Scientist: The target is a bacterial SIS domain-containing protein, possibly just one domain of it. Its site is mostly helical, with a few loop residues, and the binder is an 83-residue minibinder.

The target sequence is: MLAKAVIAKEAAALDKLASTLDTSFVSAMQIILNCDGHVIFMGVGKSGLIGRKLAATFASLGTPAFFVHAVEAAHGDLGMITSRDVVLIISHSGETDEILKLLPTLMQLSCPLIAITGRPHSRLARTATVHLDTGVREEADPRGLAPTTSATATLVLGDALALALAEARYFTSDAFLKLHAGGSLGQRNAASAQVAA

The starting binder is: SGLSRPQQLAKMVEDNRDEIAAKFRSRGVSDEDIQKIFDIIADNKDDEAAQLEGLLDLARTTDSAATAAAALFLALLLNNFSN

Co-folded model of the target and the binder:
Amino acid sequence: MLAKAVIAKEAAALDKLASTLDTSFVSAMQIILNCDGHVIFMGVGKSGLIGRKLAATFASLGTPAFFVHAVEAAHGDLGMITSRDVVLIISHSGETDEILKLLPTLMQLSCPLIAITGRPHSRLARTATVHLDTGVREEADPRGLAPTTSATATLVLGDALALALAEARYFTSDAFLKLHAGGSLGQRNAASAQVAA
Amino acid sequence: SGLSRPQQLAKMVEDNRDEIAAKFRSRGVSDEDIQKIFDIIADNKDDEAAQLEGLLDLARTTDSAATAAAALFLALLLNNFSN
Repeated sequence: MLAKAVIAKEAAALDKLASTLDTSFVSAMQIILNCDGHVIFMGVGKSGLIGRKLAATFASLGTPAFFVHAVEAAHGDLGMITSRDVVLIISHSGETDEILKLLPTLMQLSCPLIAITGRPHSRLARTATVHLDTGVREEADPRGLAPTTSATATLVLGDALALALAEARYFTSDAFLKLHAGGSLGQRNAASAQVAA
Repeated sequence: SGLSRPQQLAKMVEDNRDEIAAKFRSRGVSDEDIQKIFDIIADNKDDEAAQLEGLLDLARTTDSAATAAAALFLALLLNNFSN
């Protein structure tokens, strides 16, 4: 009873996520492809575990990335982040205290902020340059005590973003498309696509 | 004054049709889906929102990962053109 129901609920959430792909996804791609530095993942607890996994996936697929813990960032690790970077924050509620405490400092760094949340009206979502909505409003746990469906949806959304970025780099690696696409998009991706190929 | 963003994308595709098609085909986009992509772009060259939504809708509904990636790439290019 329970195992099949959980799987079915999470599968339905992933189908919904796929059907609601919108311009925010393209905007996130654009920000990351224009990035001269790294995508820096942040998250606390289970969102931190997903952030660590996605940083590895991004790096493996040719998008430079690493993870910074929010508590360690507060103790000086924000010095590793420059205006050349993109910060990607994972918080299902968009109200994680450790993340909210960093927002004023992150906003002063002048780097773009991408947020993945299930709450489009949260403080994190409203502050971010781009918000990617998982669409998950309820967990498969009926008490909502553990992140289940939201964690799965966030991981899958991040995987989709990583793969879409890898393909975008492949398409811009051709000198012809680089000349016609123009700008930093074509120039940056040529080097990354050669490594990934 | 110059072309709008959707007109620039349509012109780029028309001027380079065989080369773009070959690139998409090399990544596994079917000839049918390449034609769908080109039709979306040409049919909506005067309406940026419709051109973008057409590409996104193809990315949402296709069973082909290659087609979705090509559609998302062209949506990205649309955003990169300047006025």

Colleague: All structures and binding changes here are computed, and none is confirmed by measurement. Each step modifies the incumbent, the best design so far.

Scientist: Would K23Y make the binder better?

Colleague: Probably not; it looks far worse in the prediction. Lys23, on the binder's first helix, lies against target Tyr170 and Phe171 and forms a salt bridge with Asp174. Tyrosine keeps the aromatic contacts but loses the charge pairing, which may explain the drop.

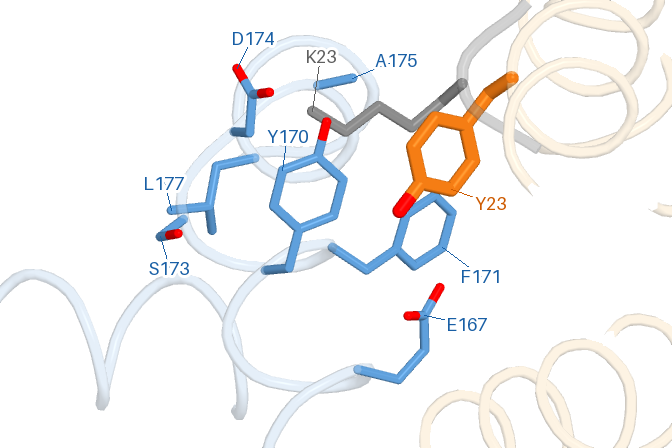
K23Y near target Tyr170, Phe171 and Asp174, with the old side chain gray, the new one orange and target residues blue. The close-ups each come from a single predicted structure, whose polar contacts are dashed; the text goes by what most predictions agree on, which may be fewer bonds.

Scientist: So if I introduce F73Q, does binding go down?

Colleague: Yes, predicted binding drops sharply. Phe73, on the binder's fourth helix, rests against target Ala168, Phe171 and Thr172. With glutamine, the binder cannot be placed reliably, suggesting that a polar amide is a poor replacement for this large hydrophobic ring.

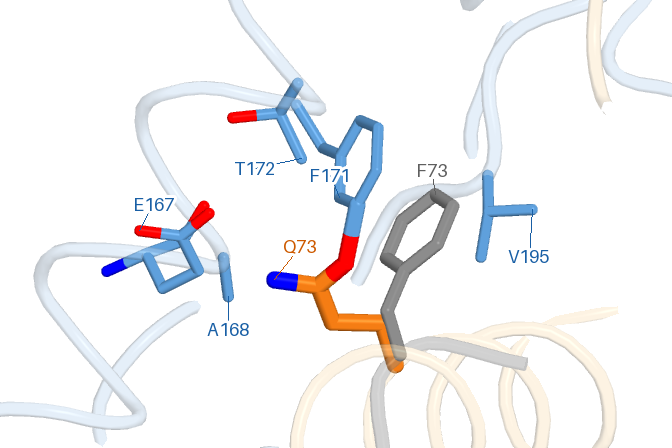
F73Q beside target Ala168, Phe171 and Thr172.

Scientist: Explain what L74M does to binding.

Colleague: It leaves predicted binding about the same. Neither leucine nor methionine at this fourth-helix position keeps a lasting contact with the target, and the substitution is not retained.

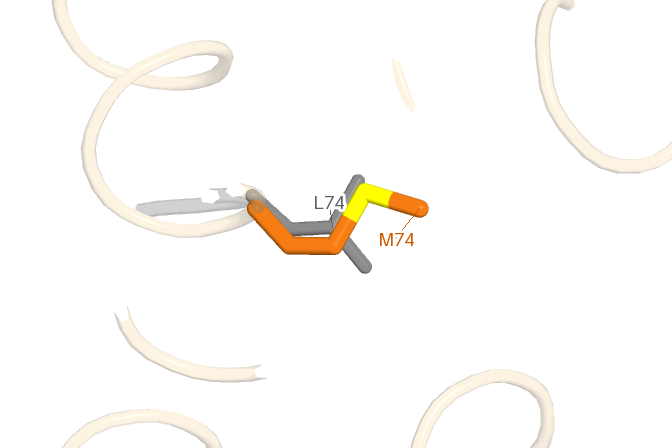
L74M, with no target residue near enough to be drawn.

Scientist: Is the A70M variant a stronger binder than the incumbent?

Colleague: No, it is predicted to be roughly equivalent. The binder's Ala70, also on the fourth helix, touches target Phe171. The longer methionine reaches Glu167 as well, without evident benefit, so alanine stays.

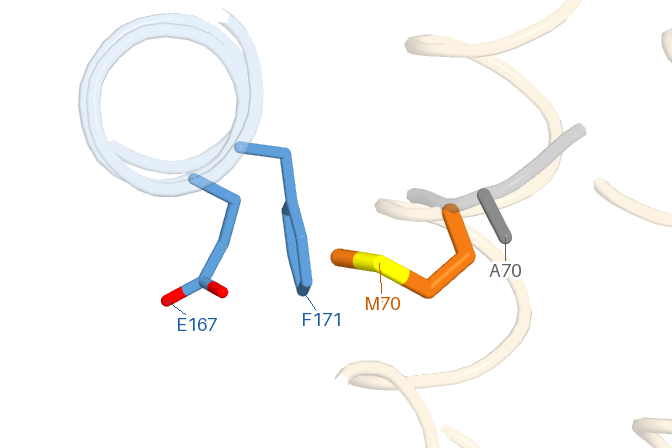
A70M beside target Glu167 and Phe171.

Scientist: Would F73M improve the binder?

Colleague: Probably not; the modelled binding is worse. Methionine keeps the contact with target Phe171 but gives up Ala168 and Thr172. Elsewhere, binder Arg60 gains target Ala18 and Thr20, and binder Leu76 replaces Ala75 against target Val26. Hydrophobicity alone seems insufficient at position 73, where the ring's broad shape probably matters.

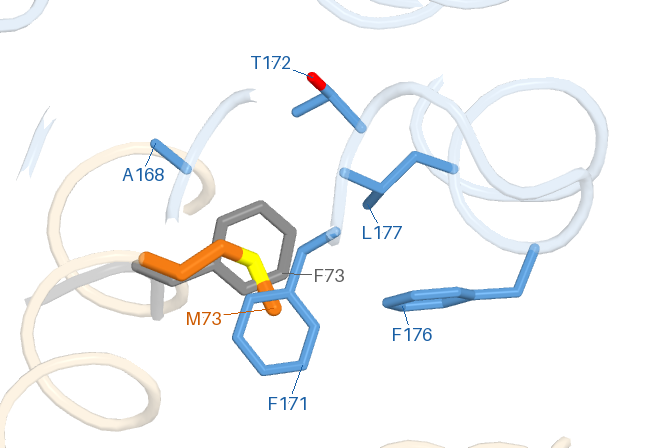
F73M among target Ala168, Phe171 and Thr172.

Scientist: If I introduce M12F, I20F, L74M and N79Q together, does binding go down?

Colleague: No, predicted binding goes up, and this becomes the incumbent. On the binder's first helix, Phe12 meets target His180 as methionine did, while Phe20 settles against target Leu177, which isoleucine only grazed. On the fourth, Met74 still has no stable partner, and Gln79 brushes target Val26, where asparagine brushed both Val26 and Gln30. Fuller hydrophobic packing may help, but no single substitution can take the credit.

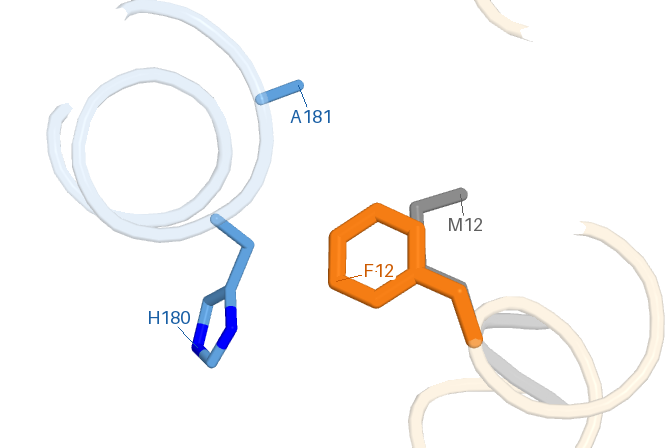
M12F beside target His180 and Ala181.

Scientist: Explain what K23Y does in this new background.

Colleague: It severely impairs predicted binding. Tyrosine still lies against target Tyr170 and Phe171 and adds a hydrogen bond to the Phe171 backbone. However, the salt bridge to target Asp174 disappears, as does a hydrogen bond from binder Ser26 to target Tyr170. The new bond apparently cannot compensate.

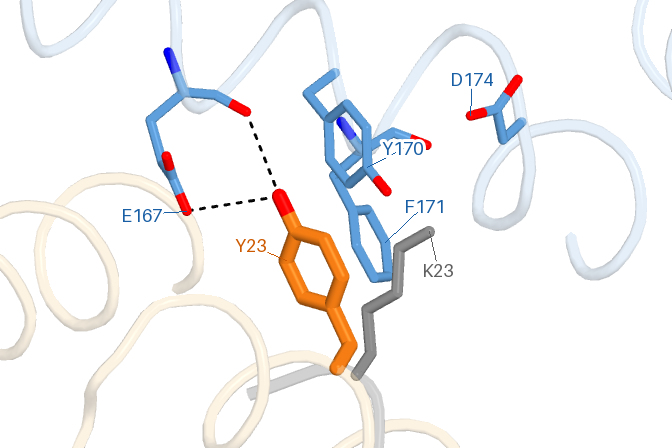
K23Y near target Glu167, Tyr170, Phe171 and Asp174.

Scientist: Is the variant with Q8E, K11R, F73K and F81L stronger than the incumbent?

Colleague: No, it is predicted to be far weaker, with no dependable bound arrangement. The binder's first-helix Gln8 and Lys11 and loop residue Phe81 had no persistent target contacts, whereas Phe73 touched target Ala168, Phe171, Thr172 and Leu177. Putting a charge into that largely nonpolar patch is a plausible cause, though this step does not isolate it.

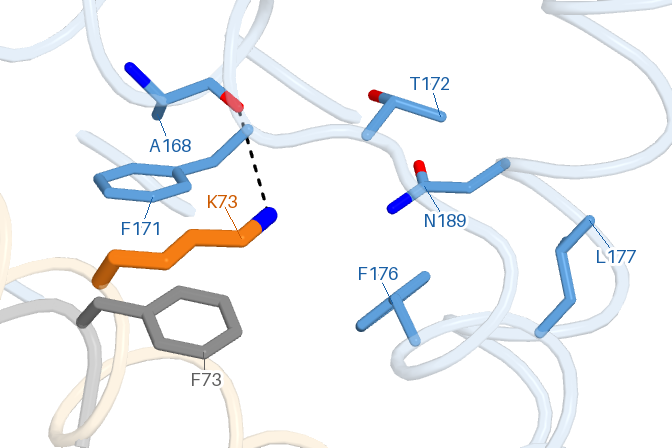
F73K among target Ala168, Phe171, Thr172 and Leu177.

Scientist: Would L3M, Q8K, K23Y and T62S make the binder better?

Colleague: Probably not; the prediction is far worse. Binder positions 3 and 62, in loops, and 8, on the first helix, make no regular target contact before or after. Tyr23 hydrogen-bonds to target Glu167 and touches Tyr170, Phe171 and Ala175, but lacks lysine's salt bridge to Asp174. The binder shifts, and its Ser26 loses the bond to target Tyr170. That fits the earlier K23Y results, although the other substitutions may contribute.

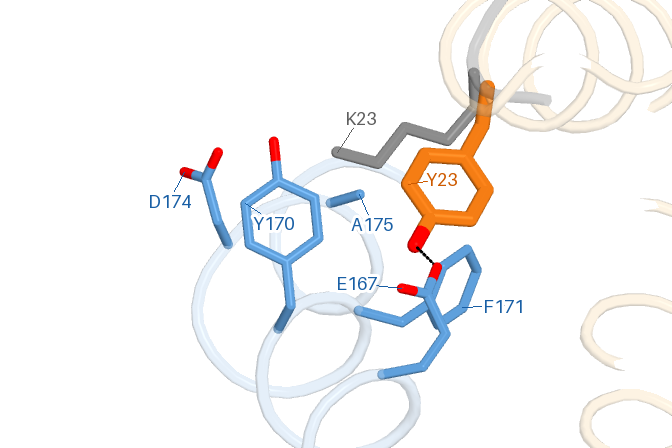
K23Y near target Glu167, Tyr170, Phe171, Asp174 and Ala175.

Scientist: So if I introduce F20L, does binding drop?

Colleague: No, it is expected to hold about steady. Binder Phe20 lies against target Leu177, while leucine only skims Phe176. The ring's contact therefore seems dispensable, which cautions against crediting it for the earlier gain. The incumbent keeps Phe20.

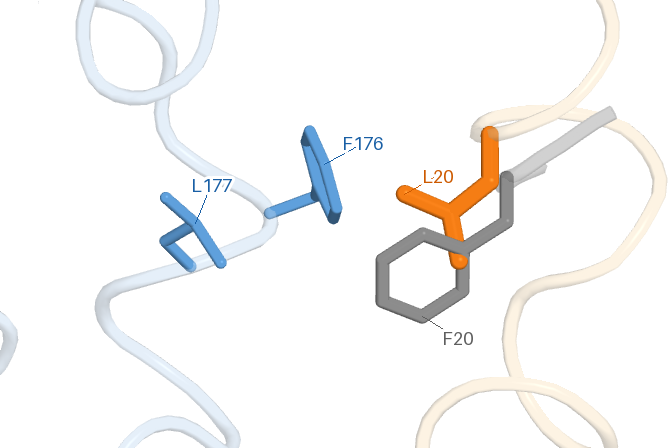
F20L beside target Phe176 and Leu177.

Scientist: Explain what K11D, D15K, A70V and Q79H do together.

Colleague: They greatly impair computed binding. The two charge reversals on the binder's first helix involve no sustained target contact. Val70 presses on target Phe171, which alanine only grazes in this incumbent, and position 79 trades a faint touch on target Val26 for one on Gln30. Binder Leu72 also gains target Leu21. These contacts do not explain the loss.

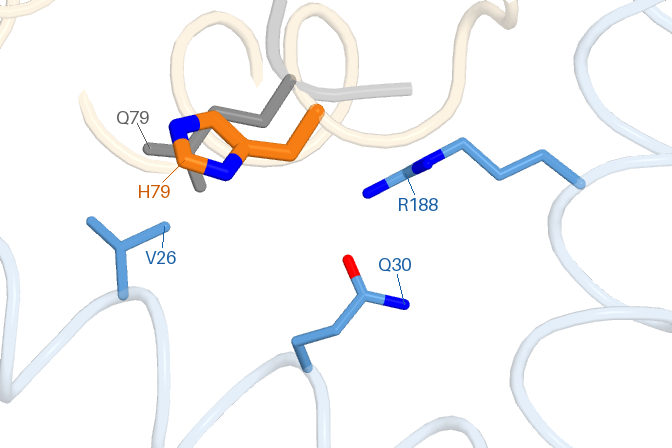
Q79H near target Val26, Gln30 and Arg188.

Scientist: Is the A75V variant a stronger binder than the incumbent?

Colleague: Yes, it is predicted to be stronger, and it becomes the incumbent. Both residues at this fourth-helix position touch target Val26, but valine's extra methyl groups probably make a snugger hydrophobic fit. Binder Lys23 also gains a hydrogen bond to target Ser173, binder Leu72 gains target Leu21, and binder Leu56 loses target Thr23.

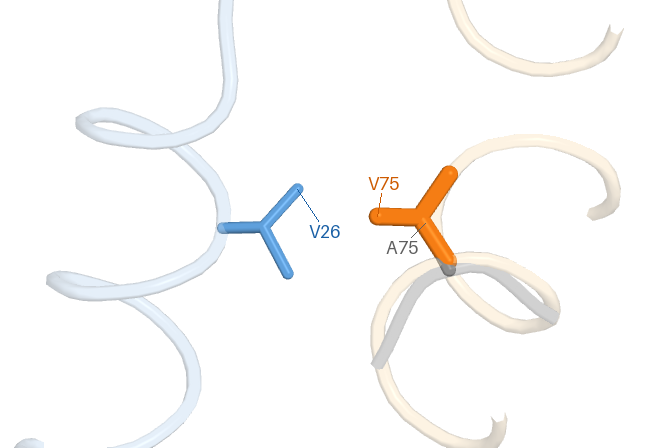
A75V beside target Val26.

Scientist: Would R60M make it better?

Colleague: Probably not; it looks far worse, with no trustworthy predicted placement. Arg60, on the binder's third helix, lies against target Ser19 and Leu21 and hydrogen-bonds to the backbone of both. Methionine's side chain cannot donate those bonds, so an anchor is probably lost.

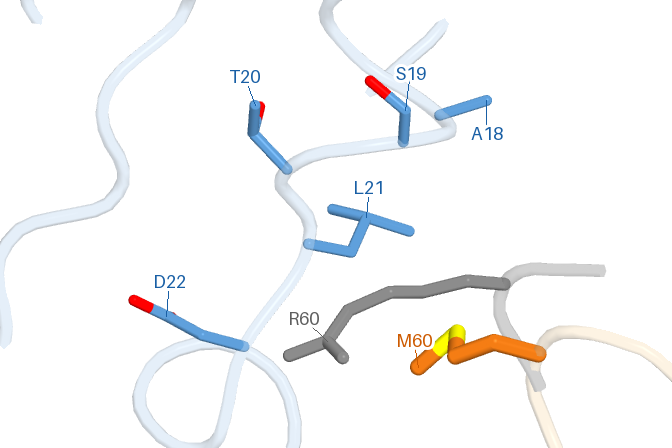
R60M near target Ser19, Thr20 and Leu21.

Scientist: If I introduce F12P, N16H, F24M and L56F, does binding go down?

Colleague: Yes, predicted binding falls steeply, and no convincing complex emerges. On the incumbent's first helix, Phe12 contacts target Leu179, Asn16 grazes it, and Phe24 meets target Phe171. On its third, Leu56 touches target Asp22. Proline could disrupt the helix, methionine removes an aromatic contact, and phenylalanine might crowd its neighbors, but their effects cannot be separated.

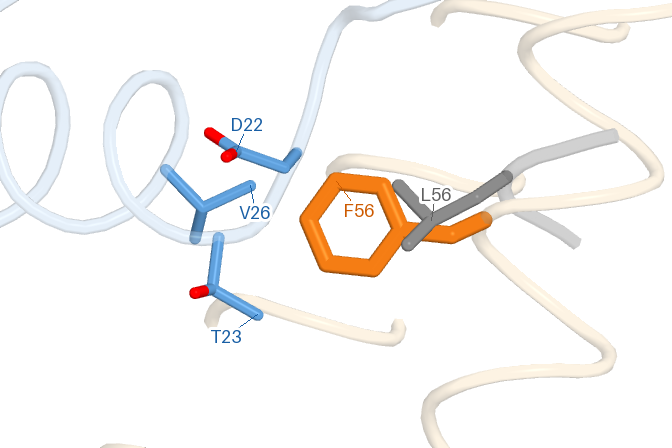
L56F near target Asp22, Thr23 and Val26.

Scientist: Explain what F12L, L52M, R60F and N80G do to binding.

Colleague: They weaken it greatly in the prediction. Binder Phe60 touches target Leu21 but loses arginine's backbone hydrogen bonds, and Gly80, on the fourth helix, loses asparagine's hydrogen bond to target Gln30. Binder Leu12 only brushes target Leu179 and Ala181, while third-helix Met52 keeps the contact with target Thr23. Other contacts rearrange, with binder Lys23 switching from target Ser173 back to Asp174. The lost hydrogen bonds are a likely cause, consistent with R60M, but none is isolated here.

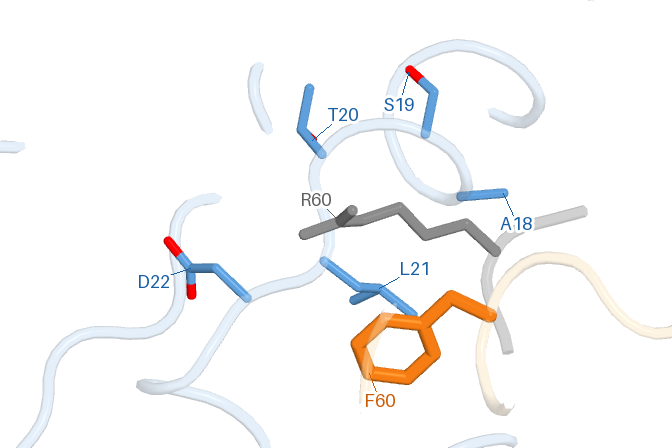
R60F near target Ser19, Leu21 and Asp22.

Scientist: Which design is best overall?

Colleague: The one carrying M12F, I20F, L74M, A75V and N79Q. It is predicted to bind far better than the start, and its interface is modelled with confidence.

Its sequence is: SGLSRPQQLAKFVEDNRDEFAAKFRSRGVSDEDIQKIFDIIADNKDDEAAQLEGLLDLARTTDSAATAAAALFMVLLLQNFSN

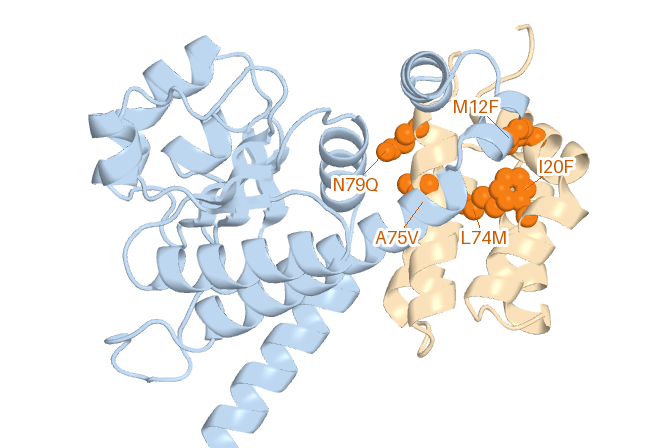
The final complex, with the target pale blue, the binder pale orange and side chains that differ from the start as orange spheres.

Scientist: What does this target want from a binder?

Colleague: The predictions favor hydrophobic packing flanked by polar anchors. Binder position 73 favors phenylalanine against target Ala168, Phe171, Thr172 and Phe176, and position 75 favors valine over alanine against target Val26. Position 60 favors arginine, bonding to the backbone of target Ser19 and Leu21. Position 23 favors lysine, which can pair with target Asp174 or, in the final design, bond to Ser173 and the Tyr170 backbone.

Binder Phe24, Leu72 and Leu76 add nonpolar packing, Arg27 forms a salt bridge with target Glu167, and Asn80 bonds to target Gln30, though none is varied alone. Binder positions 20, 70 and 74 tolerate the single hydrophobic substitutions tried. The predictions argue against tyrosine at 23, against glutamine, methionine and probably lysine at 73, and against trading Arg60's hydrogen bonds for hydrophobic bulk.